Mutations in a nanobody directed at a DUF4911 domain-containing protein

The target is a DUF4911 domain-containing protein from a Phycisphaerae bacterium, possibly one domain of a longer chain. The site spans a helical stretch, where hydrophobic side chains lie beside arginines, and an adjacent strand.

Target sequence: MKTLRFDIHLRRMEVLPRILLLIARLGGTVQAVRAADGRVDLTIETPDEVAHRFGPQIGRIVEVTEVHPLDVAAEAPAGDA

The binder is a 122-residue nanobody, starting from this sequence: QVQLVESGGGSVQAGGSLRLSCAASGSISSIAMTGWYRQAPGKQRELVAAIISDGPTYYADFVKGRFTISRDNAKNTVYLQMNSLKPEDTAVYYCKALVRGRGRPITYEFYWGQGTQVTVSS

Here is the predicted structure of the unmutated complex.
Amino acid sequence: MKTLRFDIHLRRMEVLPRILLLIARLGGTVQAVRAADGRVDLTIETPDEVAHRFGPQIGRIVEVTEVHPLDVAAEAPAGDA
Amino acid sequence: QVQLVESGGGSVQAGGSLRLSCAASGSISSIAMTGWYRQAPGKQRELVAAIISDGPTYYADFVKGRFTISRDNAKNTVYLQMNSLKPEDTAVYYCKALVRGRGRPITYEFYWGQGTQVTVSS
């Protein structure tokens, strides 16, 4: 199993559910999503053998303008904002 | 904050039916997506079915033809109708919802329910 994280740029936030359905179809499990203002920070867990398919497949969705892999960061302290 | 409450689980004999409900409450504008997951002892959690706000659905291959996911937006409730149940369907079933928050900017968060046990005996 492998954890992937993406910064995804959308023209419209209404596309987010279609991205999540794609994740499910590819065999991934969504672990976290933070989404605002056309930006999505998405963390997924995936079998190693399909991990390379997620970025390209997300990028094929018409309303998705950018897809960038992010480092999977250690958890930041919760509760400050 | 949002709470999801599953209901409708229980014990049935093979071939029987159950209808699971996942009701959302709290400060929500709308539910963008709901999925049903299940986890049997010693197995990984797996997606069973999902529905997004404008209607498209997904069913895992192992449940196609037996289960139907549906939504009542007025009640913020999603249902999983499970027919022709098999002992292999025995698991804890969880709902997971993507909820659009109130305010600006518009944000989306996932919430999990606590789970409901489904037991199918032969």

All structures and effects on binding described here come from computational prediction, not laboratory measurement. Residues are numbered sequentially along each chain, without an antibody scheme. Each variant mutates the binder that is best so far, called the current lead.

Variant 1. Consider Ala32Glu in CDR1, where the alanine only grazes target Pro17. Predicted affinity is lowered relative to the starting design, and the mutation is dropped. The complex has no reliable placement, so new contacts are unknown, but a longer, charged side chain may be ill suited beside the nonpolar proline ring.

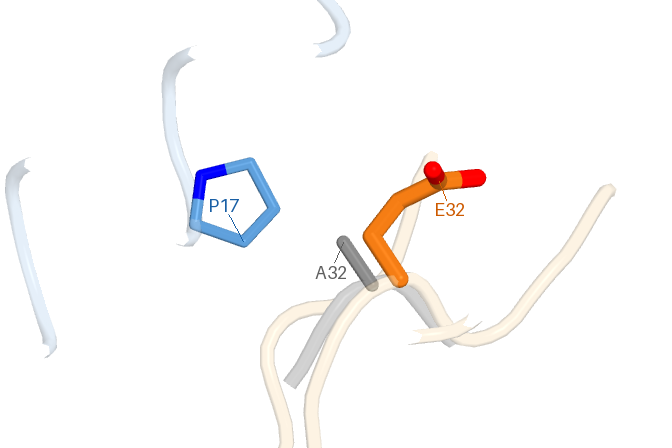
Ala32Glu beside target Pro17, with the old side chain in gray, the new one in orange and the target in blue. Here and below, any dashes link polar atoms that lie close in one sampled model; some don't hold up in repeat predictions, and the text doesn't count them.

Variant 2. A double change, Pro105Tyr/Ile106Trp, is made in CDR3. Pro105 rests against target Asp37, and Ile106 skims Ala36 and Asp37. The predicted outcome is a decline in binding. The docking is uncertain; the aromatic rings may crowd the loop, or losing proline may loosen it.

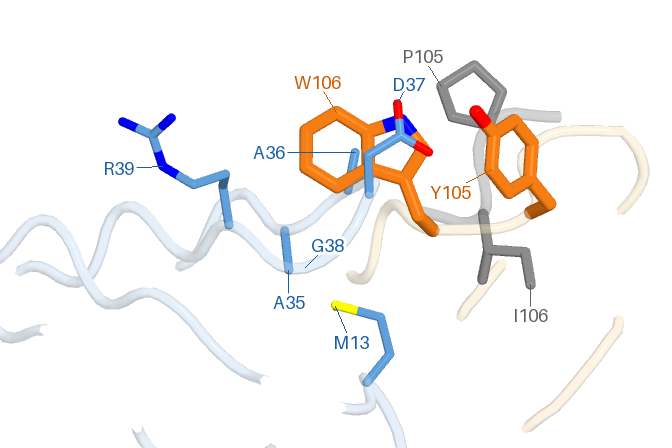
Pro105Tyr/Ile106Trp overlaid on the earlier pose, near target Met13 and Ala35 through Arg39.

Variant 3. Asp54Thr/Tyr108Asn replaces a CDR2 aspartate that forms a salt bridge with target Arg18 and a CDR3 tyrosine lying against target Met13 and Leu16. This binder is predicted to underperform the current lead. No dependable pose emerges, and the loss of either the charge or the aromatic surface could be responsible.

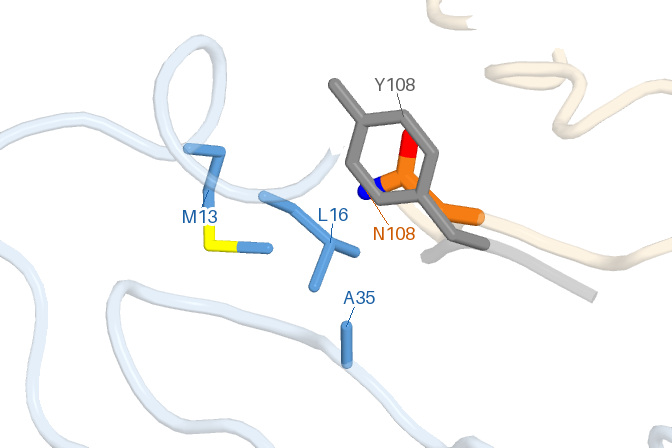
Tyr108Asn with target Met13, Leu16 and Ala35.

Variant 4. Tyr58Lys/Pro105Ser alters the CDR2 tyrosine contacting target Leu21 and Arg25, and the proline beside target Asp37. If these mutations were made, binding would be expected to suffer. The model cannot settle on an arrangement, though lysine would plausibly be repelled by the nearby arginine.

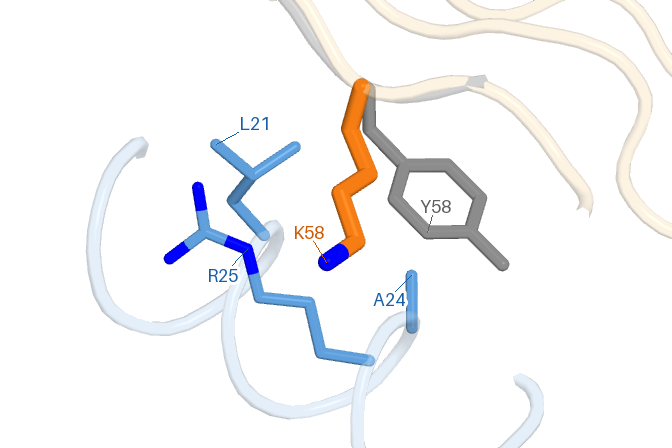
Tyr58Lys overlaid on the earlier pose, with target Leu21, Ala24 and Arg25.

Variant 5. Leu98Gly/Tyr108Pro changes CDR3 residues that both touch target Leu16, with Tyr108 also reaching Met13. Modelled binding under these mutations is impaired. The new contacts cannot be read reliably. Both substitutions remove hydrophobic surface, and either could distort the loop backbone.

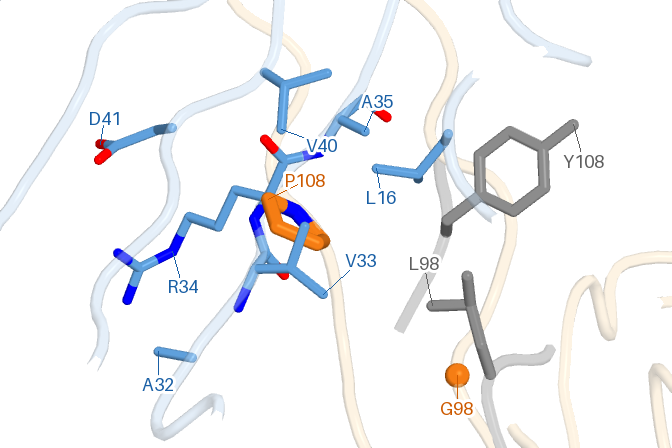
Leu98Gly/Tyr108Pro overlaid on the earlier pose, near target Leu16 and Ala32 through Ala35.

Variant 6. Consider Phe110Met in CDR3, where the ring sits against target Leu20 and Val33. Computed affinity is lowered, so the starting design remains the current lead. The binder's placement is unresolved, but a flexible methionine probably fills the space between helix and strand less well than a broad ring.

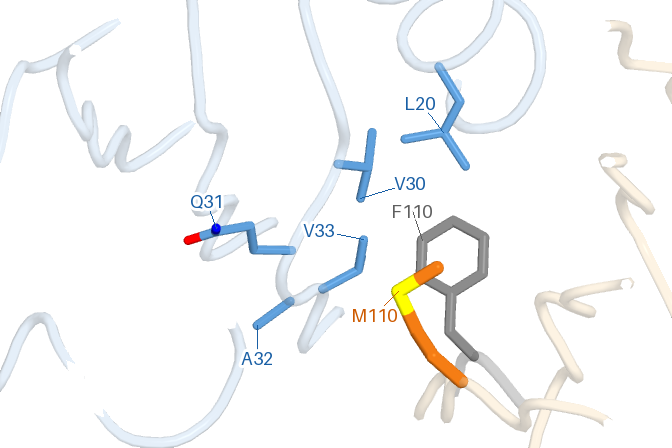
Phe110Met with target Leu20 and Val30 through Val33.

Variant 7. CDR2 receives Pro56Asp/Tyr58His. Pro56 makes only glancing contact with target Leu21, while Tyr58 lies against Leu21 and Arg25. The predicted outcome is an improvement, and this variant becomes the current lead. Asp56 forms a salt bridge with target Arg18, and His58 settles against target Ala24 and Arg25. Binder Leu98 and Pro105 lose their contacts with target Leu16 and Asp37, respectively. The added charge pairing is a likely benefit, although neither mutation is tested alone.

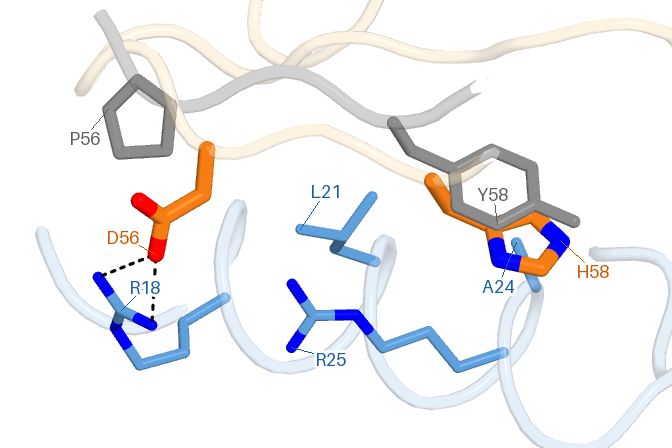
Pro56Asp/Tyr58His with target Arg18, Leu21, Ala24 and Arg25.

Variant 8. Ile52Asp/Leu98Met replaces the CDR2 isoleucine covering target Pro17, Arg18 and Leu21, and the leucine now touching target Leu20. This binder is predicted to fall far short of the current lead. Its pose is too uncertain to interpret. Burying a carboxylate against a largely nonpolar patch may cost more than the nearby arginine repays, and the methionine may also contribute.

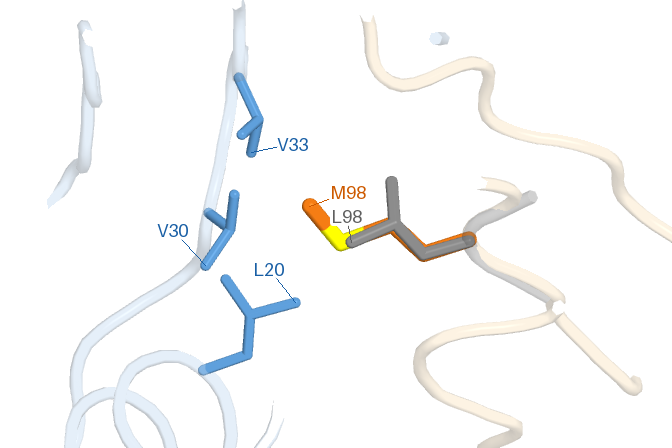
Leu98Met overlaid on the earlier pose, with target Leu20, Val30 and Val33.

Variant 9. Ile52Pro/Ile106Ala changes the same helix-facing isoleucine along with Ile106, whose backbone now hydrogen bonds to that of target Ala35. With these mutations, binding would be expected to weaken severely. No trustworthy complex results. As in variant 8, losing the isoleucine's fit over target Pro17 and Leu21 is a plausible but unisolated cause.

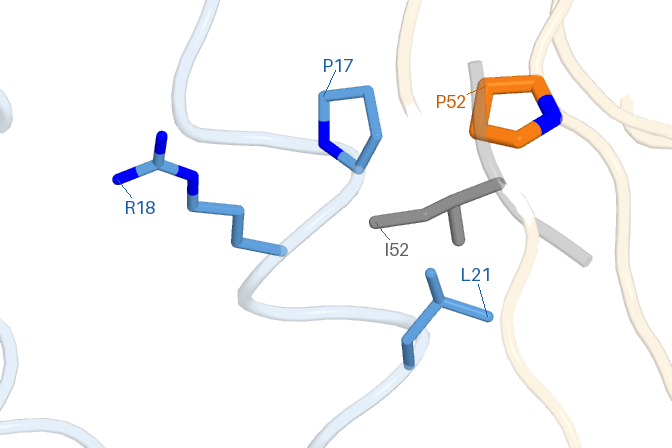
Ile52Pro with target Pro17, Arg18 and Leu21.

Variant 10. Phe110Trp enlarges a ring that, in the current lead, contacts target Val30 and Gln31. Predicted binding under this mutation is impaired, and the lead stands. Tryptophan keeps only the Val30 contact, suggesting that the larger ring does not seat well in this pose.

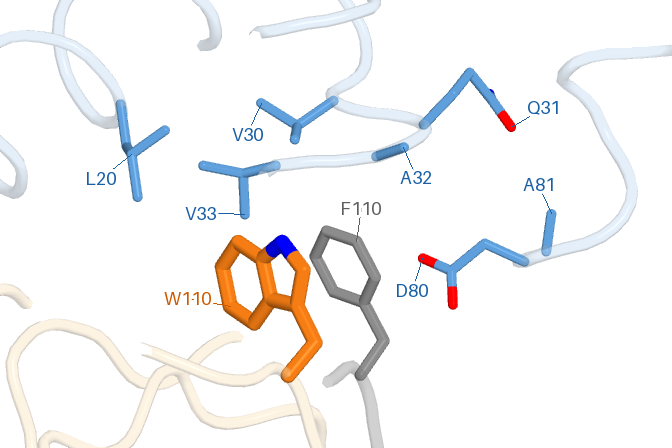
Phe110Trp with target Leu20, Val30 through Val33, Asp80 and Ala81.

Variant 11. Consider Met33Phe/Thr57Asn. Met33 in CDR1 touches target Leu20, and the backbone of Thr57 in CDR2 hydrogen bonds to target Arg25. Predicted affinity is raised, and both mutations are carried forward. The new residues keep those interactions while the pose shifts: framework Tyr37 and Leu47 meet target Thr29 and Ala24, respectively, and binder Leu98 regains target Leu16. The rigid phenyl ring may reseat the binder over a wider surface, but its effect cannot be separated from that of Asn57.

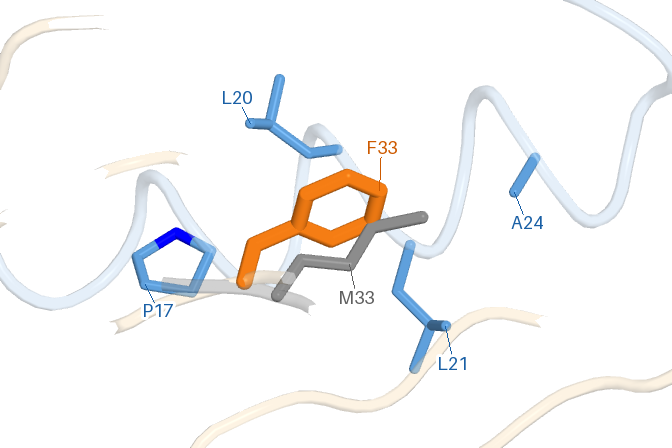
Met33Phe with target Pro17, Leu20, Leu21 and Ala24.

Variant 12. The change here is Asp56Glu/Tyr108Phe. Asp56 pairs with target Arg18, while Tyr108 contacts target Met13 and Leu16 and shares a backbone hydrogen bond with Ala35. The computed outcome is essentially no change in binding, and the current lead is retained. Glu56 keeps the salt bridge, adds another to target Arg25 and lies along Leu21 and Arg25. Phe108 keeps the hydrophobic contacts but loses the hydrogen bond. Both conservative substitutions may be tolerated, or their effects may cancel.

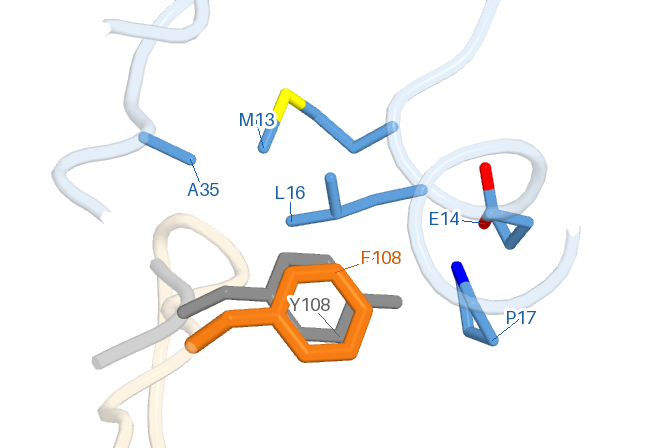
Tyr108Phe with target Met13, Glu14, Leu16, Pro17 and Ala35.

Variant 13. Phe110Trp is applied to the current lead, whose phenylalanine contacts target Val30, Gln31 and Val33. This binder is predicted to outperform the lead and replaces it. Trp110 spans target Leu20, Val30 and Val33 and hydrogen bonds to the backbone of Gln31, while binder Ile52 loses contact with target Arg18. The indole offers both a wider face and an NH donor. Since the same mutation fares worse in variant 10, the pose accompanying Met33Phe/Thr57Asn probably lets it use these features.

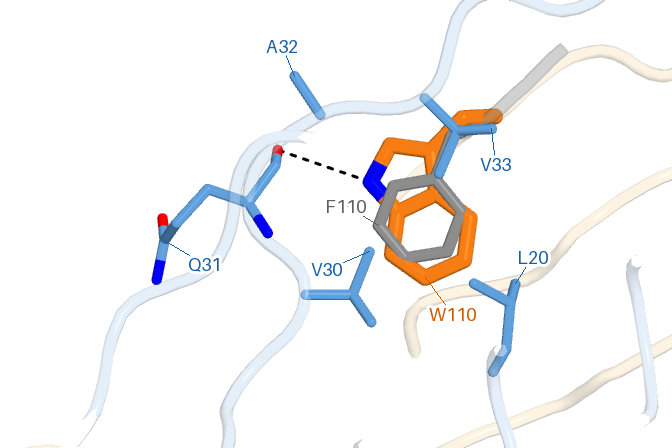
Phe110Trp with target Leu20, Val30, Gln31, Ala32 and Val33.

Variant 14. Ala32Gly/His58Tyr removes a methyl group resting on target Pro17 and restores tyrosine where histidine meets target Ala24 and Arg25. If these mutations were made, binding would be expected to weaken. Gly32 scarcely reaches the proline, whereas Tyr58 keeps the histidine's partners. Elsewhere, binder Ile52 and Ile106 gain contacts with target Arg18 and Met13, respectively, and Tyr108 gains a backbone hydrogen bond with target Ala35. The lost methyl contact or glycine's flexibility may outweigh these gains, though the tyrosine could share responsibility.

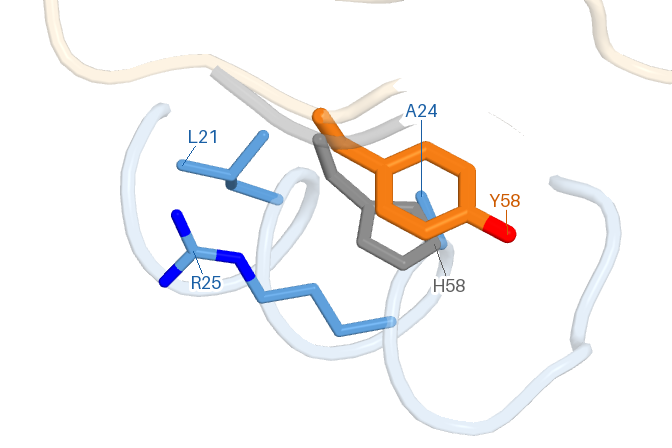
His58Tyr with target Leu21, Ala24 and Arg25.

Variant 15. Phe33Leu/Leu98Gln alters the ring on target Leu20 and the leucine nestled among target Leu16, Pro17, Leu20 and Val33. Modelled binding is greatly impaired. Leu33 touches target Leu20 and Leu21, but Gln98 only brushes Leu20 and Val30. The pose shifts, separating binder Tyr37 from target Thr29 and Tyr108 from target Met13, and breaking the Asn57 hydrogen bond. New contacts, including a salt bridge from binder Arg104 to target Asp37, do not compensate. A polar amide in the hydrophobic center is a likely cause, perhaps compounded by the lost ring.

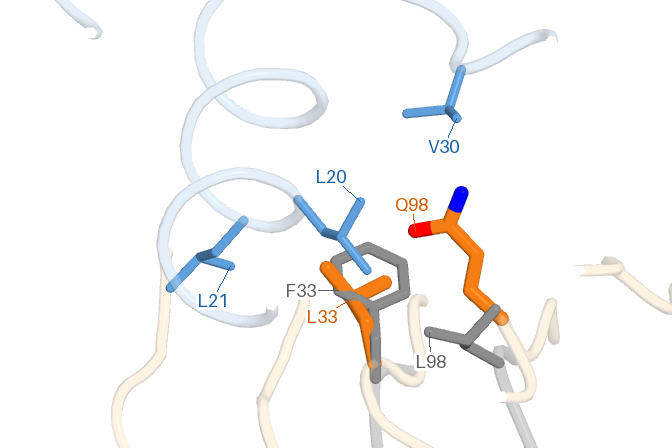
Phe33Leu/Leu98Gln with target Leu20, Leu21 and Val30, the earlier binder overlaid on the new pose.

Variant 16. Consider Phe33Thr/Asp54Glu, where Phe33 contacts target Leu20 and Asp54 pairs with target Arg18. Predicted affinity is sharply lowered. The model offers no firm geometry. Because glutamate preserves the charge, the small, polar threonine is the likelier cause, although the longer acid may also fit poorly.

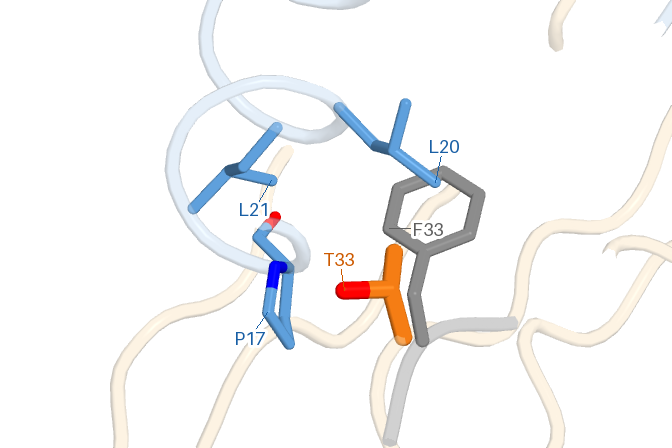
Phe33Thr overlaid on the earlier pose, with target Pro17, Leu20 and Leu21.

Variant 17. The binder receives Asn57Gly/Tyr108Leu. The Asn57 backbone hydrogen bonds to target Arg25, and Tyr108 covers target Met13, Leu16 and Pro17. The predicted outcome is a steep decline in binding. Gly57 keeps its hydrogen bond, and Leu108 retains target Met13 and Leu16 while adding a backbone hydrogen bond with Ala35. Binder Asp56 gains contact with target Leu21 and a salt bridge with Arg25, but neither Leu108 nor Leu98 now packs against target Pro17. These contacts do not explain so large a drop; reduced cover of the proline or a more flexible CDR2 may contribute.

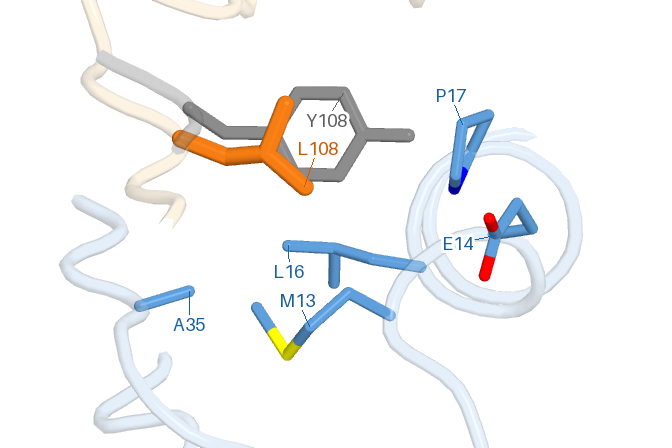
Tyr108Leu with target Met13, Glu14, Leu16, Pro17 and Ala35.

Variant 18. Ala32Thr/Leu98Phe enlarges the alanine on target Pro17 and the leucine among target Leu16, Pro17, Leu20 and Val33. This binder is predicted to underperform the current lead by a wide margin. Thr32 still touches the proline, while Phe98 loses it but keeps its other partners. The contact of binder Tyr37 with target Thr29 and the Asp56 salt bridge with target Arg18 also disappear. The added bulk may wedge a closely fitted interface apart.

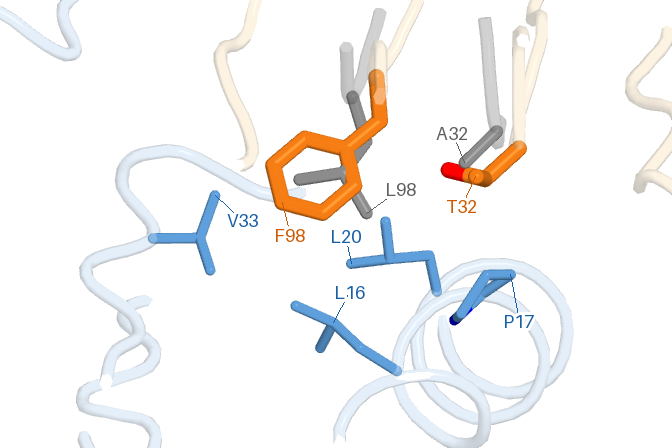
Ala32Thr/Leu98Phe with target Leu16, Pro17, Leu20 and Val33.

The best design overall is variant 13, which carries Met33Phe/Pro56Asp/Thr57Asn/Tyr58His/Phe110Trp. It is predicted to bind far better than the starting design, and its interface is modelled with confidence.

Final sequence: QVQLVESGGGSVQAGGSLRLSCAASGSISSIAFTGWYRQAPGKQRELVAAIISDGDNHYADFVKGRFTISRDNAKNTVYLQMNSLKPEDTAVYYCKALVRGRGRPITYEWYWGQGTQVTVSS

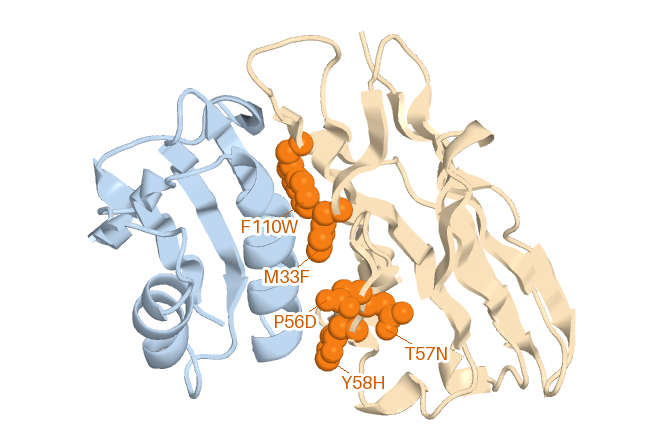
The final complex, with the target in pale blue, the binder in pale orange and side chains that differ from the start as orange spheres.

Against this target, the predictions favor a closely fitted hydrophobic center over target Leu16, Pro17, Leu20, Leu21 and Val33. The binder supplies it with a small Ala32, aliphatic Ile52 and Leu98, and aromatic rings at positions 33, 108 and 110. Tryptophan at 110 links the target's helix and strand, but is favored only once Met33Phe/Thr57Asn is present. Around this center, the favored design places acids at 54 and 56 against target Arg18, His58 and the backbone of residue 57 against target Arg25, and framework Tyr37 and Leu47 against target Thr29 and Ala24.

The predictions disfavor variants that put charged or polar side chains into the center, give up its aromatic rings, add bulk at binder positions 32 and 98, or introduce glycine or proline at contacting loop positions. Most of these preferences rest on paired mutations, so the most direct evidence concerns glutamate at 32 and the choice of side chain at 110.